# Building an interface around a loop tyrosine

A tyrosine sits in a loop of our target, a MoaF-like domain-containing protein from Pseudomonadota, and helices of a 92-residue minibinder gather around its ring. Beside it, the target's strands offer a hydrophobic surface bordered by acidic residues.

Target sequence: MENQSPDTKPLFAGRSFRVDYEGLSAHNCYAEDGATIRYEIVSGPYAGASGEARCLWQQVGDGVYAISWQEADGATVVHLDDFVRGRSRAFFTAADLSFYRMVGALTALPE

Starting binder: ETVTVEVAPSIPTNVSREQLQRAARIVARRLGLPPLPRVEVRRNPRARNTYKAFFRLRRMHAVLKEAGFTEDEAIALTQLVYLAYAEAARRR

A model of the two together, with the target as the first chain:
Amino acid sequence: MENQSPDTKPLFAGRSFRVDYEGLSAHNCYAEDGATIRYEIVSGPYAGASGEARCLWQQVGDGVYAISWQEADGATVVHLDDFVRGRSRAFFTAADLSFYRMVGALTALPE
Amino acid sequence: ETVTVEVAPSIPTNVSREQLQRAARIVARRLGLPPLPRVEVRRNPRARNTYKAFFRLRRMHAVLKEAGFTEDEAIALTQLVYLAYAEAARRR
């Protein structure tokens, strides 16, 4: 699988972001090396729910990253995040093969 | 055997025992999880319920909506079934 260069930090390392999809907002917090995401849901009936996963990333454009991880139950999440234009696309495949796409704003949070 | 879930006041429990049992069976089948034992719900004003797998919650919710539960029923049943699995796992 595509890889993180150990000599290069992604733009998002050590930083936190808000994503605002239709009907779903979350705070995504990335570890200093960019290899772990911790997220917290901030909208809707499951606000306060969180998750943590080791993530893999690949830069695919100027300020644009593919960031992916797998949930403990096998579900997969891929983000295509444009940190320059402030847009996120998320692709979620559940373990039962249900497929969800979400698009929305990506905003840096204060430290 | 029985798994007892202690729930905080903020968690909706306005669903029947029959709905809960049906939801648990649907979730187990659709997500390929082991069947739950009988689930009992006990309100506890001191309980703190946390969710460490939002995408599992989201998937359970979608499955229950697909099975014909209303949005409000799915919100309640998802949380109860999720907590029952968490409790069952803790006891092993």

That tyrosine is the target's Y46, and it meets the binder's second and third helices. All structures here are predicted, and each outcome comes from a computed assessment of the interface rather than a measurement. Every mutant is made from the best design so far and compared with it.

## Helix 2, helix 3 and the nearby loops

The first mutation is R to L at position 58, where the helix 2 arginine rests against the target's M102. The change is predicted to strengthen binding and is carried forward. Leucine has no consistent partner on the target at this stage, so direct contacts do not explain the gain.

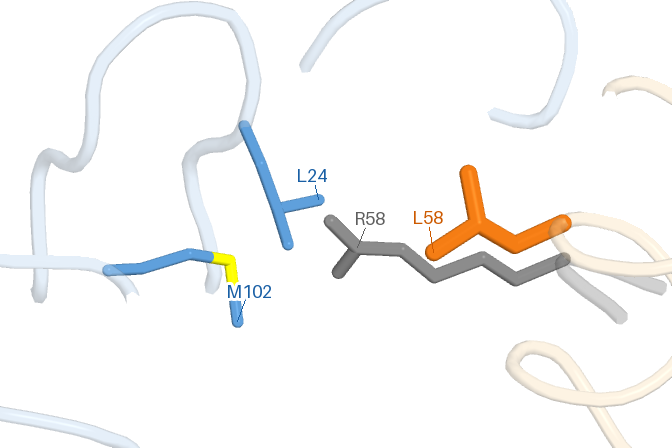
R to L at position 58, with the old side chain in gray, the new one in orange, and target residues L24 and M102 in blue. Only one of the repeated predictions is pictured each time, with dashes for its possible hydrogen bonds; the description keeps to bonds found in a majority of the models.

In helix 3, T to F at position 78 replaces a threonine that lies against the target's Y46. The calculation strongly disfavors this mutant, and threonine stays. No reliable bound arrangement emerges, possibly because a phenyl ring needs more room than this spot provides.

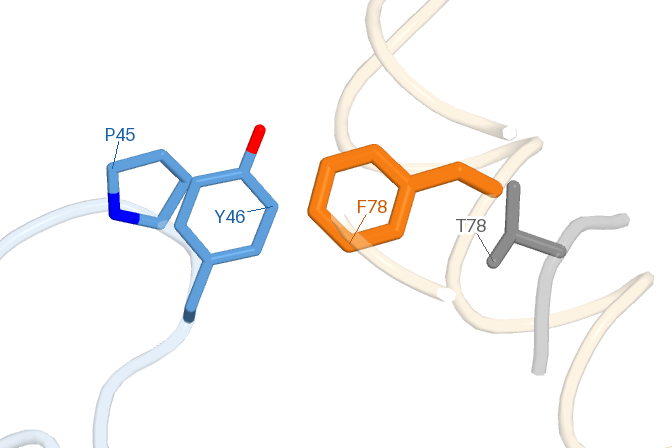
T to F at position 78, beside target residues P45 and Y46.

The next mutant combines A to N at position 53, A to E at position 62 and Q to F at position 79. The alanines only graze the target's S50 and Y100, respectively, while the glutamine leans on Y46. Together, the mutations are predicted to stabilize the complex greatly, and all are kept.

The binder's N53 now hydrogen bonds to the target's D73, and E62 both touches and hydrogen bonds to Y100. F79 maintains the Y46 contact, and the binder's L31 gains one with D96. Longer polar side chains plausibly reach partners that alanine cannot, although the credit belongs to the set.

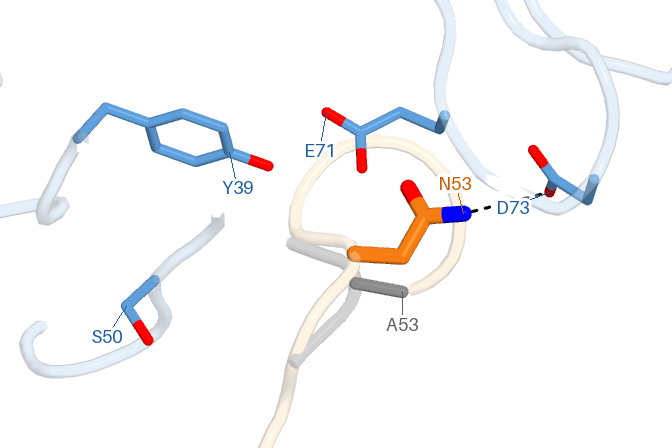
A to N at position 53, with target residues Y39, S50, E71 and D73.

H to Y at position 61 changes a helix 2 histidine that both presses against the target's Y46 and hydrogen bonds to it. Binding is predicted to weaken sharply, so histidine remains. The mutant cannot be placed with confidence; the longer tyrosine may be unable to reproduce histidine's fit and bonding geometry.

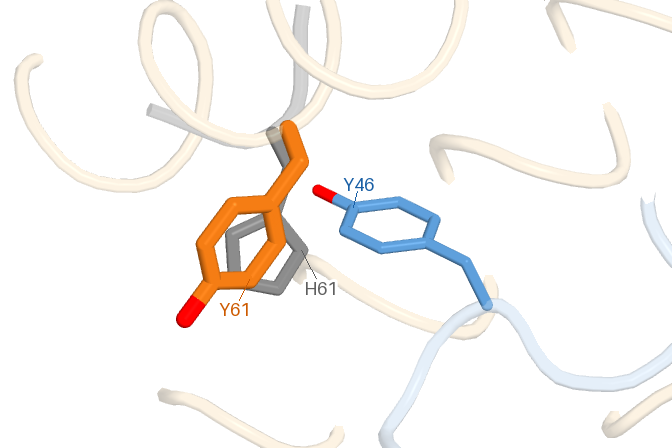
H to Y at position 61, next to the target's Y46.

N to D at position 14 adds a negative charge at a binder loop position with no regular target contact. Predicted binding is essentially unchanged, and the mutation is not adopted. Aspartate finds no partner either, as expected away from the interface.

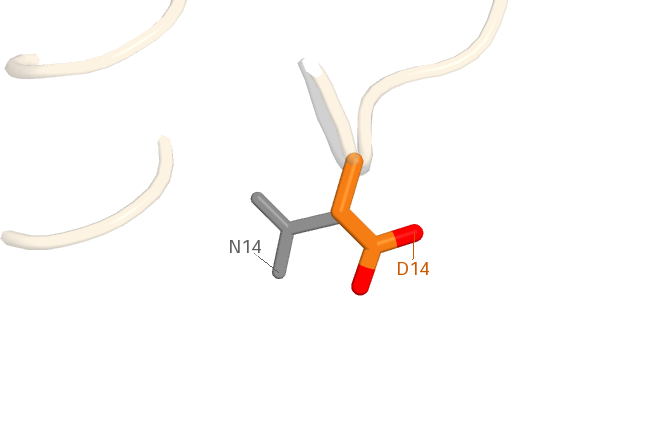
N to D at position 14, with no target residue near enough to draw.

## Around the tyrosine loop and its neighboring strands

One mutant brings together F to I at position 54, A to Y at position 74 and F to Y at position 79. The binder's F54 nestles among the target's L24, I41, Y46 and A49, while A74 brushes Y46 and F79 rests on it. The combination is predicted to destabilize the complex severely and is dropped.

I54 touches Y39 and I41 but loses the other partners. Y74 still only skims Y46, and Y79 keeps its packing while adding a hydrogen bond to the backbone of the target's P45. Losing the broad ring at 54 is a plausible cause, though it is not tested alone.

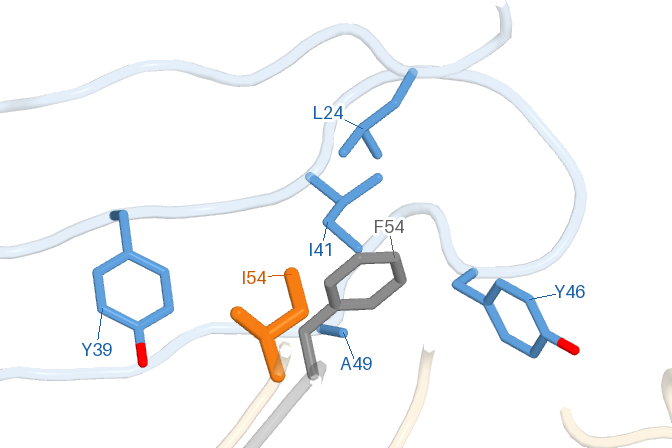
F to I at position 54, among target residues L24, Y39, I41, Y46 and A49.

K to E at position 52 comes paired with F to W at position 79. The loop lysine lightly touches the target's S50, G51 and E71, and the phenylalanine sits against Y46. This pair is heavily disfavored by the calculation and is set aside. E52 makes similar glancing contacts, now including Y39, and W79 still meets Y46. Repulsion from the target's E71 or tryptophan's bulk could be responsible, but the contacts settle little.

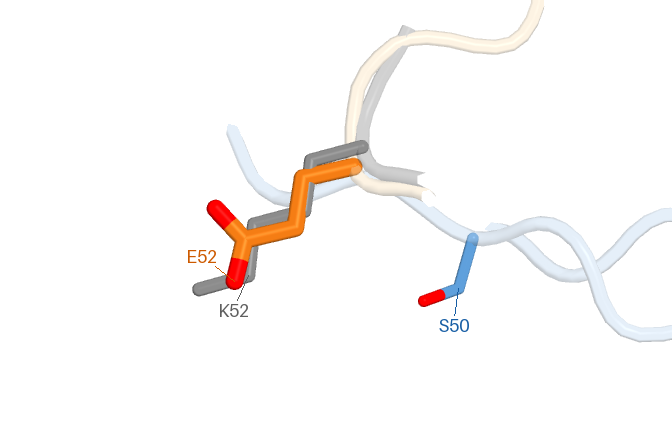
K to E at position 52, near the target's S50.

F to L at position 79, made alone, swaps the ring lying against the target's Y46 for an aliphatic side chain. The calculation has no real preference, so phenylalanine stays. Leucine also packs against Y46, while the binder's F54 loses touch with A49. An aromatic ring appears unnecessary at 79.

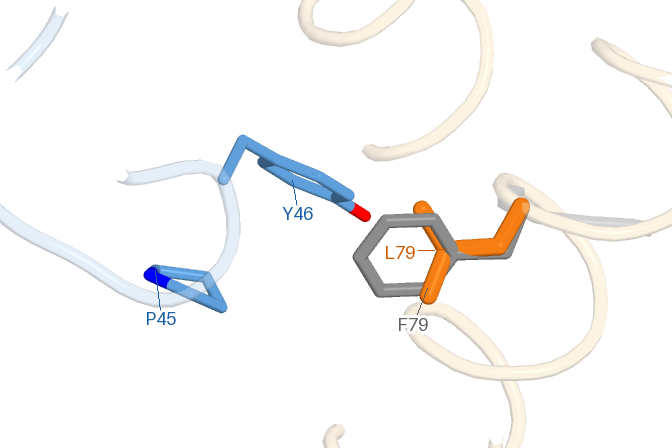
F to L at position 79, with target residues P45 and Y46.

## Across the strands to the acidic rim

R to G at position 56 removes a helix 2 side chain that forms a salt bridge with the target's D73. The result is a large predicted weakening of binding, and arginine is retained. The mutant has no dependable pose. Glycine cannot supply the charge pairing, and its flexibility may also loosen the helix.

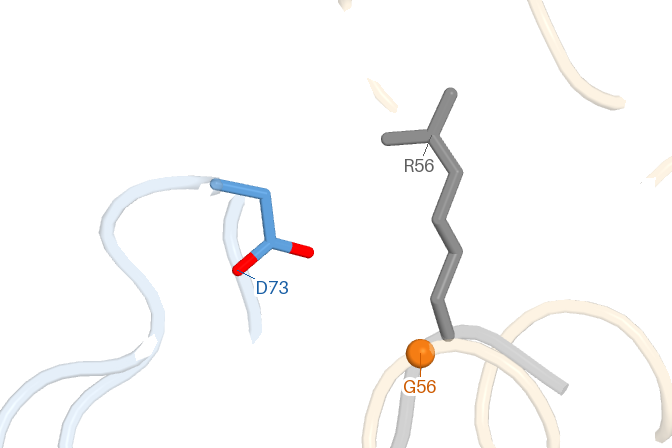
R to G at position 56, beside the target's D73.

Next come F to W at position 55, E to P at position 62 and F to K at position 79. On the target, F55 contacts Y39, E71, V77 and F92, E62 hydrogen bonds to Y100, and F79 touches Y46. These mutations are predicted to destabilize the complex substantially, and the best design so far stands.

W55 adds hydrogen bonds to Y39 and E71 and reaches M102. K79 bonds to the P45 backbone and stays against Y46, which the binder's I75 now touches too. But P62 loses Y100, and the binder's L31, N53 and R59 lose their respective links to D96, D73 and S98. Proline, which lacks the backbone hydrogen a helix relies on, may distort helix 2, although its effect is not isolated.

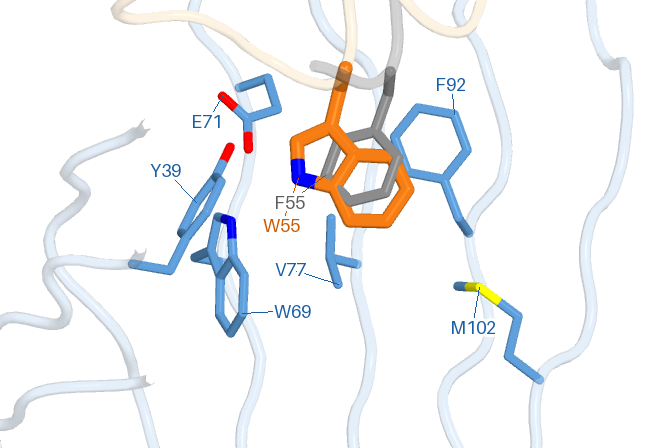
F to W at position 55, with target residues including Y39, E71, V77, F92 and M102.

Another mutant carries Y to I at position 51, L to I at position 58 and R to L at position 59. Y51 lies on the target's A49 and pairs backbones with S50, and L58 grazes F92. R59 stretches across A94, D96, S98 and Y100, with a salt bridge to D96 and hydrogen bonds to S98 and Y100. The calculation disfavors this set by a wide margin, and it is discarded. With no trustworthy pose to inspect, the loss of arginine's polar network is only a reasonable suspect.

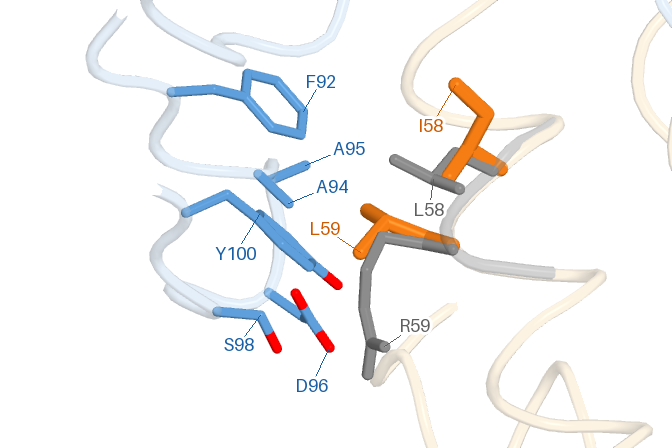
R to L at position 59 and L to I at position 58, laid onto the earlier design's pose near target residues F92, A94, D96, S98 and Y100.

N to G at position 53 takes away the loop side chain that hydrogen bonds to the target's D73. This is predicted to weaken binding, so asparagine stays. Glycine makes a backbone-to-backbone hydrogen bond with the target's S50 instead, which apparently does not compensate in this version of the binder.

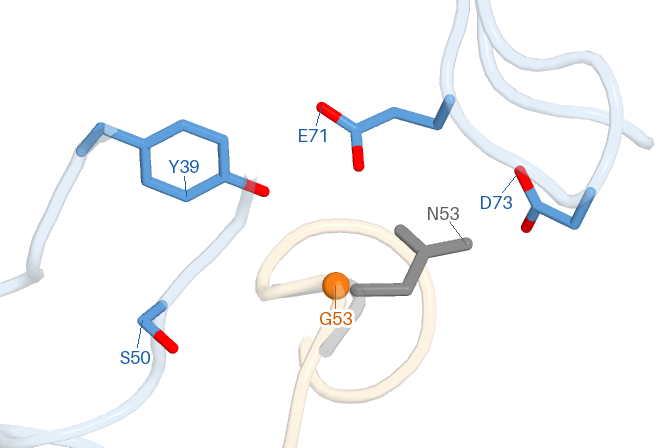
N to G at position 53, with target residues Y39, S50, E71 and D73.

## The start of helix 2 and the contact face of helix 3

F to Y at position 54 and F to I at position 55 alter neighboring rings. The first contacts the target's L24, I41, Y46 and A49, and the second Y39, E71, V77 and F92. The calculation favors the pair, which becomes the best design so far.

Y54 keeps L24, I41 and Y46, gives up A49 and gains a hydrogen bond from its backbone to Y39. I55 retains F92 and otherwise shifts to A75 and A94. A smaller side chain at 55 may let the helix settle better on the strands, though either mutation could contribute.

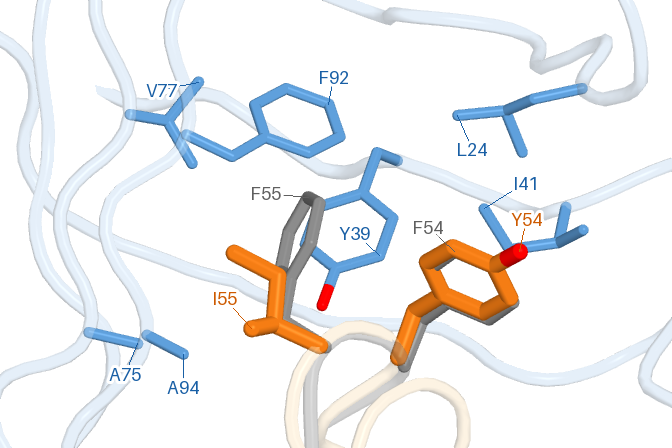
F to Y at position 54 and F to I at position 55, with target residues including L24, Y39, I41, A75, F92 and A94.

F to K at position 79 now appears alone, replacing the ring against the target's Y46. It is predicted to stabilize the complex and is carried forward. Lysine preserves that packing and hydrogen bonds to the P45 backbone, probably using its carbon chain for one job and its amino group for the other. Its earlier appearance in a disfavored mutant shows how little a combination can say about each member.

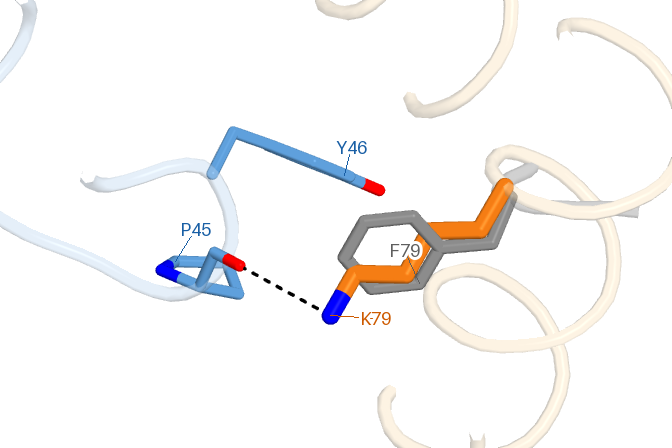
F to K at position 79, beside target residues P45 and Y46.

N to G at position 53 returns alongside Y to F at position 54. Here N53 touches the target's E71 and bonds to D73, while Y54 contacts L24, I41, Y46 and Y39. Predicted binding holds about level, and neither mutation is adopted. G53 again pairs backbones with S50, and F54 keeps the tyrosine's contacts, including the backbone bond. The hydroxyl therefore looks dispensable, and the cost of glycine seems to depend on its neighbors.

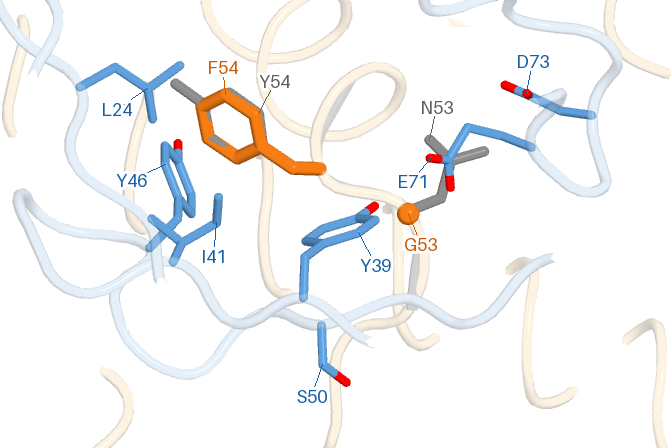
Y to F at position 54 and N to G at position 53, with target residues including Y39, I41, Y46, S50 and D73.

N to H at position 53 is combined with R to T at position 59 and A to L at position 74. N53 engages the target's E71 and D73, and A74 just reaches Y46. R59 lies along A94 and Y100 while bonding to D96 and S98. The mutations are predicted to weaken binding drastically and are not kept. The binder's placement becomes uncertain. Threonine is probably too short to replace arginine's interactions, but the other changes may also hurt.

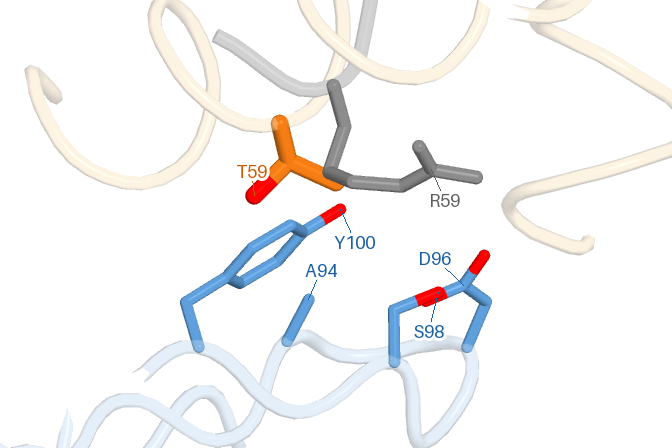
R to T at position 59, with target residues A94, D96, S98 and Y100.

## The whole interface

The best design overall differs from the start by N53, Y54, I55, L58, E62 and K79. Its interface is confidently modelled, and the calculation favors it far above the starting binder.

Final binder: ETVTVEVAPSIPTNVSREQLQRAARIVARRLGLPPLPRVEVRRNPRARNTYKNYIRLLRMHEVLKEAGFTEDEAIALTKLVYLAYAEAARRR

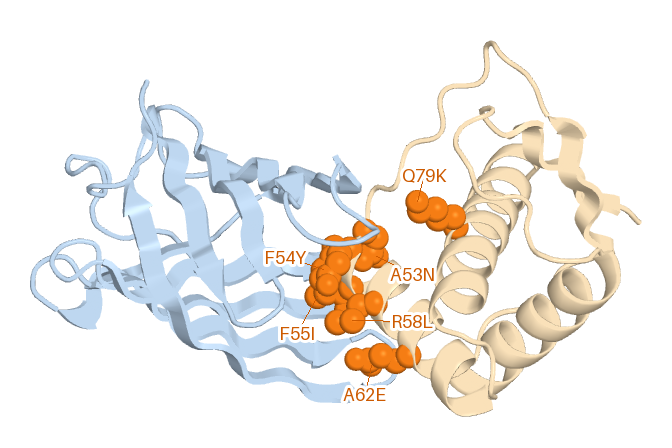
The final complex, with the target in pale blue, the binder in pale orange and side chains that differ from the start as orange spheres.

Around the target's Y46, the predictions favor a close fit from the binder's L57, H61 and T78, with larger rings avoided at 61 and 78. Position 79 accepts leucine about as readily as phenylalanine, but lysine is preferred, packing on Y46 while bonding to the P45 backbone.

Over the strands, the favored arrangement has phenylalanine or tyrosine at binder position 54 beside a compact hydrophobic residue, isoleucine, at 55. The binder's Y51 pairs backbones with the target's S50, and leucine is preferred to arginine at 58.

At the rim, the predictions favor arginines at binder positions 56 and 59 to meet the target's D73 and D96, supported by hydrogen bonds from N53 to D73 and from E62 to Y100. They argue against glycine at 56 and, less directly because other mutations came along, against proline at 62, an acid at 52, loss of the ring at 54 or a short, uncharged side chain at 59.